Biochemist: What are the two sequences?

Structural biologist: The target is a UPF0033 domain-containing protein from Archaeoglobus, possibly a single domain of it: MELKLIERGDFHELDCRNMVCPYPVIITKLAMQKVDRLEVLTNNPPSVRDIEKIAEKEGWRVEKRRDGEVWRIRIWR

The starting binder is a nanobody, numbered sequentially along its chain: QVQLVESGGGLVQAGGSLRLSCAASGSTSGIILMGWYRQAPGKQRELVATIFDNGKTDYADSVKGRFTISRDNAKNTVYLQMNSLKPEDTAVYYCRHDRYEDGDADYYWGQGTQVTVSS

Predicted complex (target, then binder):
Amino acid sequence: MELKLIERGDFHELDCRNMVCPYPVIITKLAMQKVDRLEVLTNNPPSVRDIEKIAEKEGWRVEKRRDGEVWRIRIWR
Amino acid sequence: QVQLVESGGGLVQAGGSLRLSCAASGSTSGIILMGWYRQAPGKQRELVATIFDNGKTDYADSVKGRFTISRDNAKNTVYLQMNSLKPEDTAVYYCRHDRYEDGDADYYWGQGTQVTVSS
Repeated sequence: MELKLIERGDFHELDCRNMVCPYPVIITKLAMQKVDRLEVLTNNPPSVRDIEKIAEKEGWRVEKRRDGEVWRIRIWR
Repeated sequence: QVQLVESGGGLVQAGGSLRLSCAASGSTSGIILMGWYRQAPGKQRELVATIFDNGKTDYADSVKGRFTISRDNAKNTVYLQMNSLKPEDTAVYYCRHDRYEDGDADYYWGQGTQVTVSS
């Protein structure tokens, strides 16, 4: 479970597709320690709620969009 | 609801070894990720090593091959074996546990333990 962040313009991309809870939210929390602008990919609906919740709790801004079966969740501070 | 206590820090000569321990007490179910961080004076706290509940580990490049993280899930305790210590390893070391239970993701920090490596 290596943390892989790929720079995509102003955001770093974190691919959590095909992971189930709680791993997407835990890995997202690790990434939030390293970068200030993060886009998380998940196809696990409970993880979308988990990520939104921890981002708001930590005072990060949140936007999400759905691209087919994949959610793209942008969080930044 | 969870308290983390680090131990095992101290003063050691370069090339020496230390073993850090961090024990959790309180509501310790659902601990998914355990980790060690460090902060040198005037620097930002940095991740040193992590270990998931399934045993998977990751390390900062600066410590790979010298440090080994392990955990005892029955005791909710995480360890950091630190070998071939260098003066640049001098820092306060903090443990962190990341927990997930009933849809809630939370985390806890320890108070820190000082590691000082003399030349």

Biochemist: And the site?

Structural biologist: It is mostly helical. The target's Pro22, Tyr23, Val25, Ile26 and Leu30 form a largely nonpolar patch, met by the binder's Ile32, Leu33, Phe52 and Tyr100. Nearby are the target's charged Lys29, Asp50, Lys53, Lys57 and Glu58. All structures and outcomes here are computed, with no experimental test behind them. Each candidate is compared with the reference, the best design so far.

Biochemist: What happens with Arg99 to Pro, in the binder's CDR3?

Structural biologist: That is a large predicted loss. Arg99 only grazes the target's Ile26 and Lys29, yet with proline the binder has no reliable placement. Proline restricts the backbone and may distort the loop.

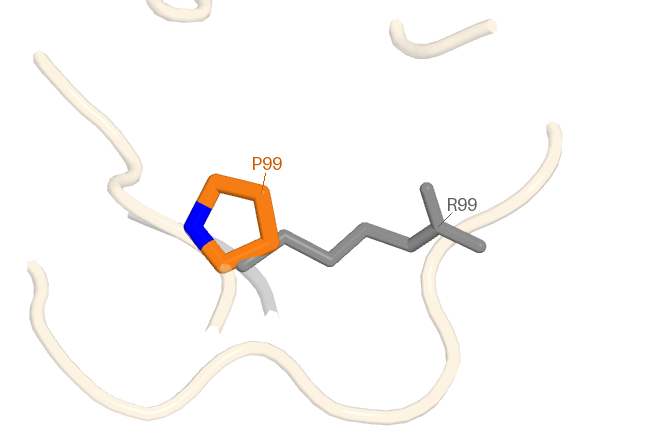
Arg99 to Pro, with the old side chain gray and the new one orange; target residues, blue in these close-ups, are too distant to appear here. Each close-up shows one of several predicted models, with close polar atoms joined by dashes; the text counts only contacts that most of the models share.

Biochemist: What about Asp98 to Gln, Gly103 to Arg, Asp104 to His and Ala105 to Glu together, all in CDR3?

Structural biologist: Predicted binding is much weaker, with no dependable pose. The swaps remove the acids that pair with the target's Lys29 and Lys53, and put a charge where Ala105 meets the target's Val25. Any of these could contribute.

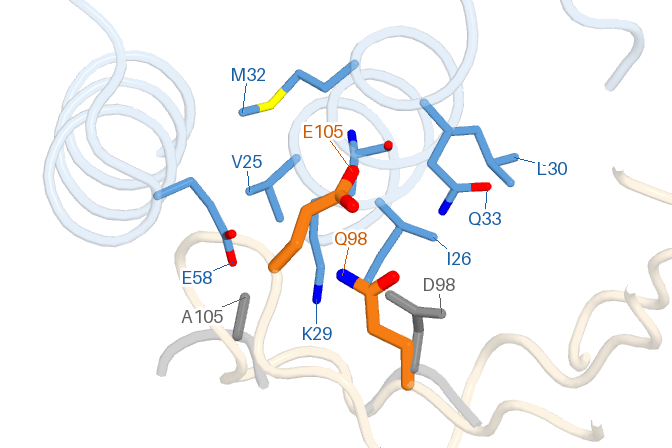
Ala105 to Glu and Asp98 to Gln, with target residues including Val25, Ile26 and Lys29.

Biochemist: And Arg99 to Ile, in CDR3?

Structural biologist: It is computed to be favorable and becomes the reference. Ile99 still brushes the target's Ile26 but no longer Lys29, and the binder's Asp98 now rests against Ile26. Removing a positive charge near Lys29 may help, provided the replacement suits the backbone, as proline perhaps does not.

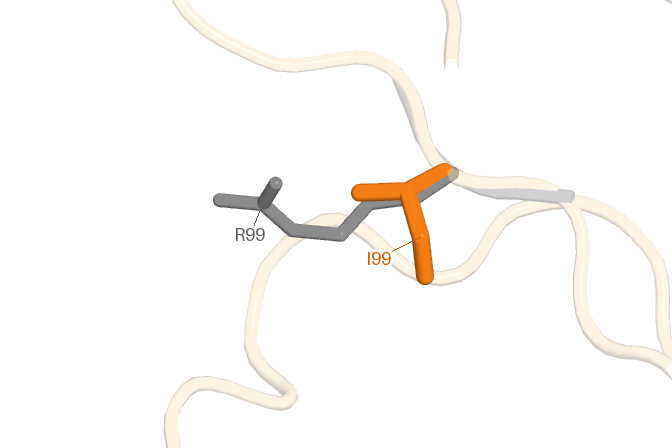
Arg99 to Ile, with no target residue near enough to show.

Biochemist: How does Phe52 to Tyr fare, in CDR2?

Structural biologist: It is predicted to impair binding severely. Phe52 lies against the target's Tyr23 and Ile26, whereas the tyrosine candidate finds no convincing position. The added hydroxyl may lack room or a polar partner.

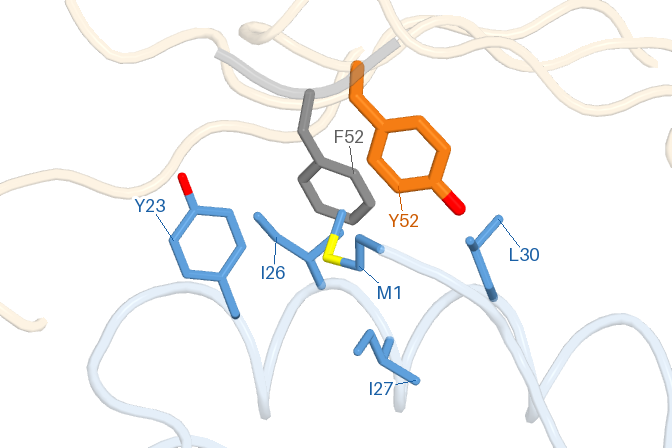
Phe52 to Tyr, with target residues including Tyr23, Ile26 and Ile27.

Biochemist: What does Asp58 to His do, in CDR2?

Structural biologist: It brings a large predicted loss. Asp58 contacts the target's Met1, while histidine only skims Leu3 and Lys34. The binder shifts, losing its Asp98 contact with Ile26 and the backbone hydrogen bond from its Asp106 to Lys29. A ring may fit poorly here.

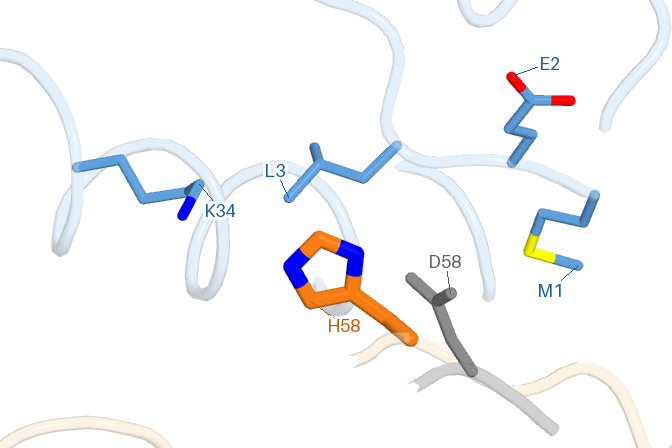
Asp58 to His, with target Met1, Glu2, Leu3 and Lys34.

Biochemist: And Ile32 to Ser, in CDR1?

Structural biologist: That is computed to be strongly unfavorable. Ile32 nestles among the target's Pro22, Tyr23 and Ile26, and with serine the pose becomes uncertain. A small polar group probably leaves that nonpolar surface poorly covered.

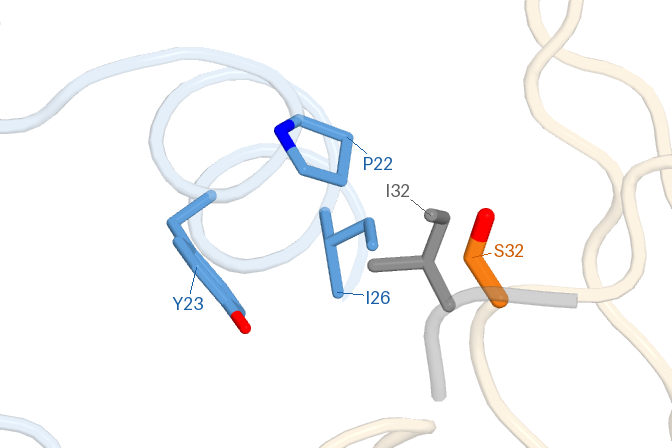
Ile32 to Ser, with target Pro22, Tyr23 and Ile26.

Biochemist: Suppose Phe52 to Ile in CDR2 comes with Arg96 to Lys, Tyr100 to Lys and Asp106 to Trp in CDR3?

Structural biologist: Predicted binding is far weaker, and no credible complex emerges. Both aromatic rings on the patch are gone, including Tyr100, which covers the target's Cys21, Pro22 and Val25 and hydrogen-bonds to Asp50. Position 96 stays positive near Lys29, and position 106 gains bulk. Their effects cannot be separated.

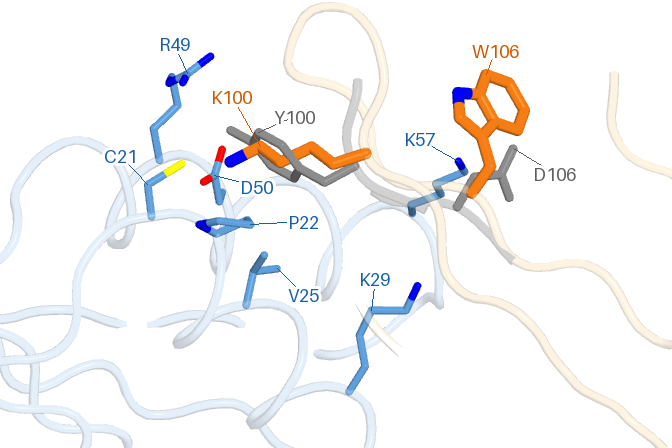
Tyr100 to Lys and Asp106 to Trp, with target residues including Pro22, Val25, Lys29 and Asp50.

Biochemist: What about Asn54 to Val in CDR2, plus Arg96 to Glu, Gly103 to Gln and Asp104 to Phe in CDR3?

Structural biologist: The set is a large predicted loss. Glu96 turns a repulsion with the target's Lys29 into a salt bridge, but Phe104 merely leans on Lys53, where aspartate forms a salt bridge. Val54 leaves the target's Tyr23, as do the binder's Ile32 and Asp53, and position 103's backbone hydrogen bond moves from Lys53 to Arg49. The losses apparently outweigh the new contacts, though no single swap can be blamed.

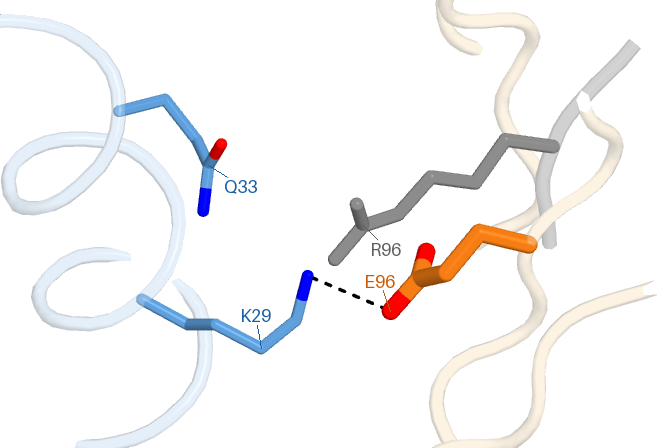
Arg96 to Glu, with target Lys29 and Gln33.

Biochemist: And Asp58 to Tyr, in CDR2?

Structural biologist: This is predicted to impair binding greatly. Where aspartate meets the target's Met1, tyrosine leaves the binder without a trustworthy pose. As with histidine, either the added bulk or the missing charge could be responsible.

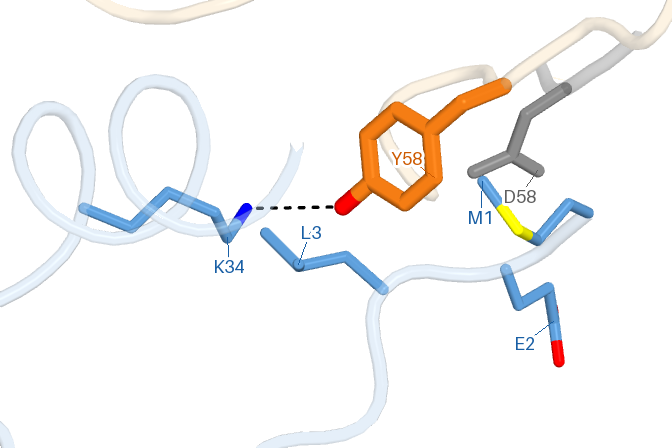
Asp58 to Tyr, with target Met1, Glu2, Leu3 and Lys34.

Biochemist: How about Gly103 to Glu, in CDR3?

Structural biologist: Predicted binding is essentially unchanged, so the reference stays. The hydrogen bond to the target's Lys53 survives, since it uses the binder's backbone. The binder's Asp58 loses touch with Met1, which suggests that this contact alone does not explain the results at position 58.

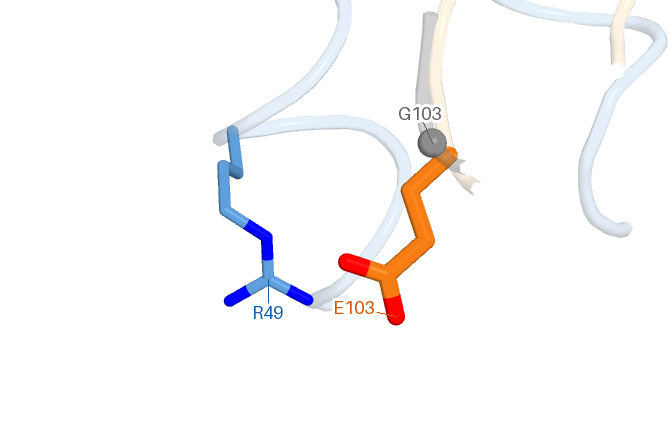
Gly103 to Glu, with target Arg49.

Biochemist: What comes of Phe52 to Thr, in CDR2?

Structural biologist: It is computed to be highly unfavorable, with no reliable docking. Threonine probably cannot cover the target's Tyr23 and Ile26 as the ring does. Taken with the tyrosine result, this suggests that both size and nonpolar character matter.

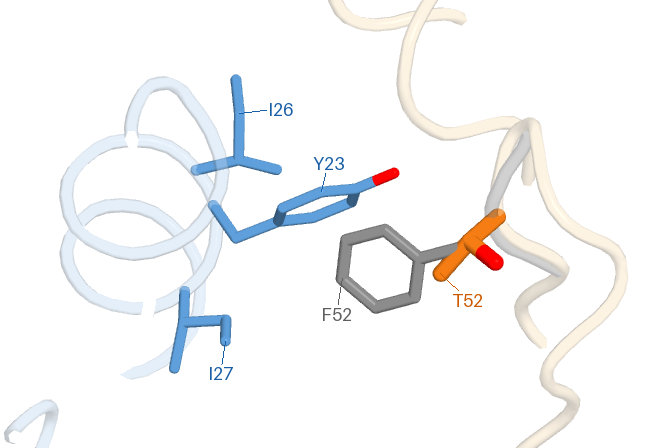
Phe52 to Thr, with target Tyr23, Ile26 and Ile27.

Biochemist: And Tyr107 to Asp, in CDR3?

Structural biologist: That is a predicted gain, and it becomes the reference. In the outgoing reference, Tyr107 only lightly contacts the target's Lys29 and Glu58, whereas aspartate forms a salt bridge with Lys29. The binder's Ala105 also settles against that lysine. The charge pairing plausibly outweighs losing Asp106's backbone hydrogen bond to Lys29 and some packing between the binder's Tyr37 and the target's Gln33.

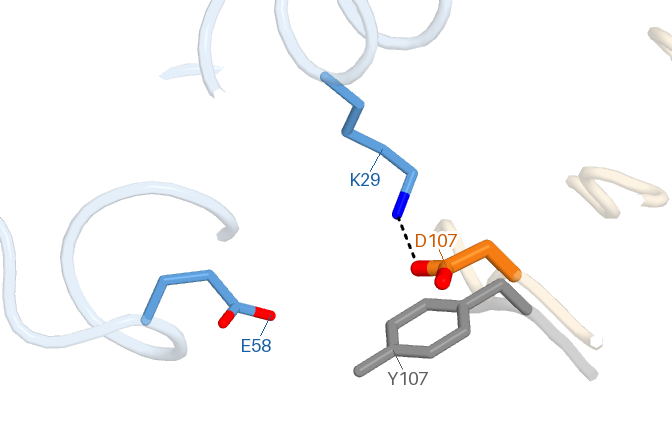
Tyr107 to Asp, with target Lys29 and Glu58.

Biochemist: What about Asp53 to Ile and Asn54 to Tyr in CDR2, with Ala105 to Leu and Asp106 to Asn in CDR3?

Structural biologist: Predicted binding is much weaker, and the placement is unresolved. Isoleucine cannot make Asp53's hydrogen bond to the target's Tyr23, and asparagine cannot make the salt bridge Asp106 now has with Lys57. Leucine might also crowd Val25 and Lys29. The individual contributions, including Tyr54's, are unknown.

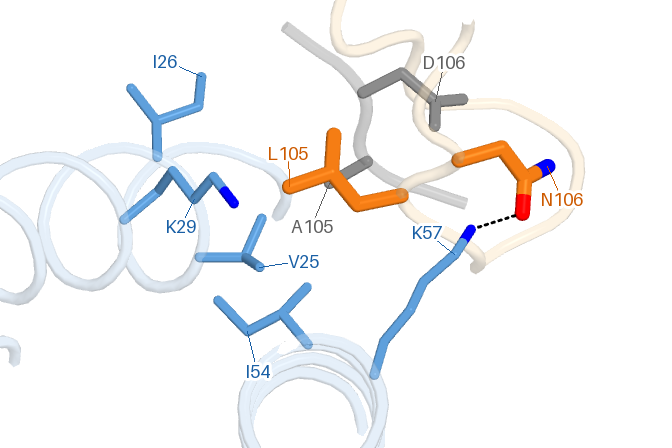
Ala105 to Leu and Asp106 to Asn, with target residues including Val25, Lys29 and Lys57.

Biochemist: And Gly30 to Asn, in CDR1?

Structural biologist: It is computed to be about neutral and is not kept. Neither residue makes lasting contact with the target. A hydrogen bond appears between the binder's Arg45 and the target's Gln33, without evident benefit.

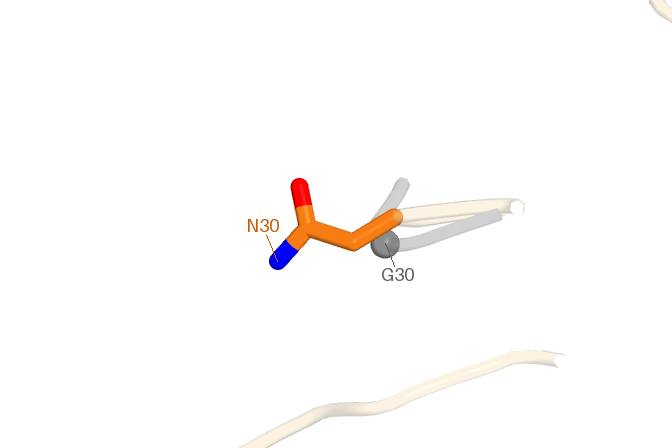
Gly30 to Asn, with no target residue close enough to draw.

Biochemist: What does Tyr100 to Ala do, in CDR3?

Structural biologist: It is predicted to impair binding sharply. Alanine keeps the target's Pro22 but loses Cys21, Val25 and the hydrogen bond to Asp50. The binder shifts, its Leu47 meeting Leu30 and Gln33 while its Phe52 and Asp53 lose their hold on Tyr23. Tyr100 therefore seems to orient the whole interface.

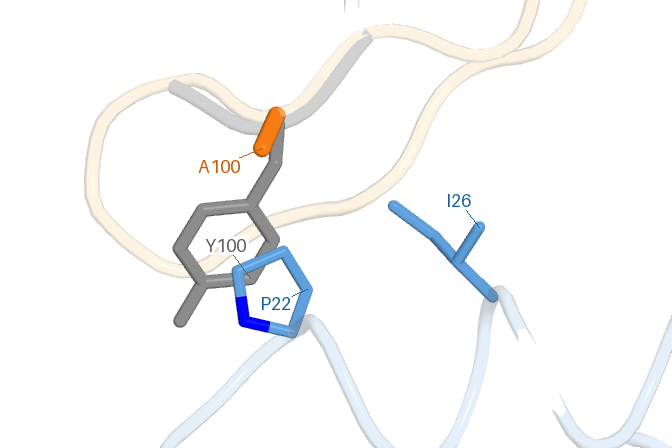
Tyr100 to Ala, with target Pro22 and Ile26.

Biochemist: And Tyr100 to Arg?

Structural biologist: The predicted loss is large, with no well-defined pose. Arginine could in principle pair with the target's Asp50, but it lacks the aromatic ring that covers Cys21, Pro22 and Val25. Length and hydrogen-bonding ability seem insufficient.

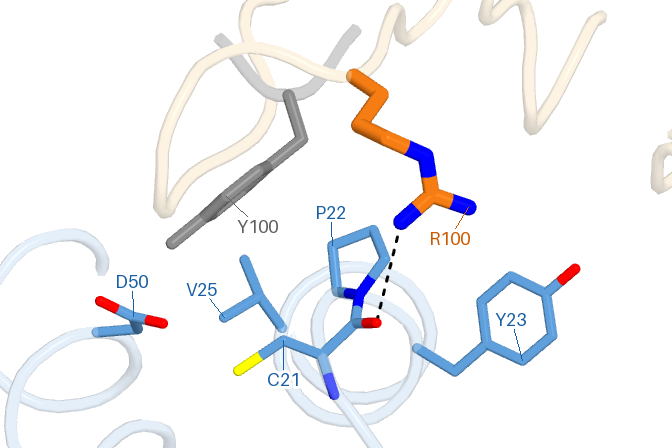
Tyr100 to Arg, with target residues including Pro22, Val25 and Asp50.

Biochemist: What about Ile31 to Thr and Met34 to Thr in CDR1, with Asn54 to Phe and Tyr59 to Ser in CDR2?

Structural biologist: Predicted binding is stronger, making this the reference. Phe54 lies against the target's Tyr23, which asparagine only grazes. Ser59 brushes Met1, and positions 31 and 34 remain out of steady contact. The binder's Tyr37 regains its packing with Gln33, while Ala105 leaves Lys29. The aromatic contact is a plausible cause, but no candidate isolates it.

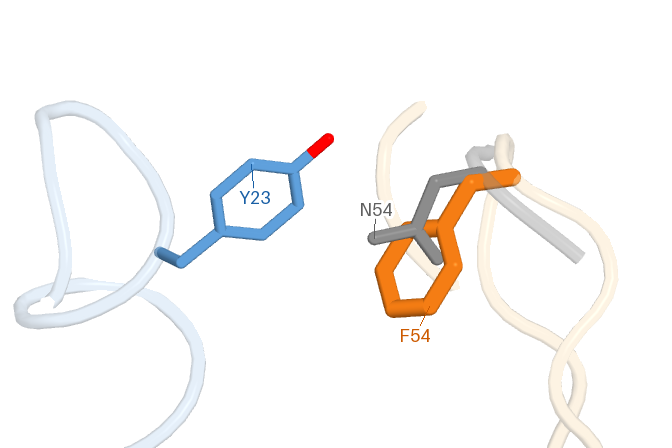
Asn54 to Phe, with target Tyr23.

Biochemist: Which design is best overall?

Structural biologist: That one, carrying Ile31 to Thr, Met34 to Thr, Asn54 to Phe, Tyr59 to Ser, Arg99 to Ile and Tyr107 to Asp. Its predicted binding is far stronger than the starting design's, and its interface is modelled with confidence.

Its sequence is: QVQLVESGGGLVQAGGSLRLSCAASGSTSGTILTGWYRQAPGKQRELVATIFDFGKTDSADSVKGRFTISRDNAKNTVYLQMNSLKPEDTAVYYCRHDIYEDGDADDYWGQGTQVTVSS

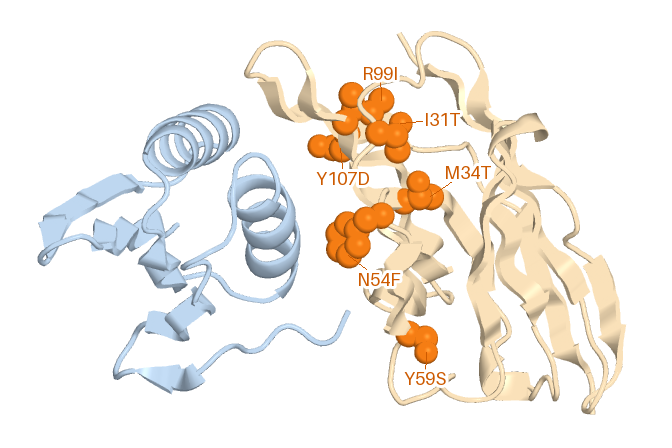
The final complex, with the target pale blue, the binder pale orange and side chains that differ from the start as orange spheres.

Biochemist: So what does this target want from a binder?

Structural biologist: The predictions favor close nonpolar coverage of the target's patch around Pro22, Tyr23, Val25 and Ile26. On the binder, that means isoleucine at 32, phenylalanine at 52 and tyrosine at 100, whose hydroxyl also reaches Asp50. The target's Tyr23 additionally takes a hydrogen bond from Asp53, and may benefit from a ring at 54.

Around the patch, they favor acids facing the target's lysines: the binder's Asp98 and Asp107 for Lys29, Asp104 for Lys53 and Asp106 for Lys57. Only Asp107 is supported by a single swap. Isoleucine is preferred to arginine at 99, while positions 30 and 103 show some tolerance.

They argue against proline at 99, histidine or tyrosine at 58, and shrinking or adding polarity to the side chains at 32, 52 and 100.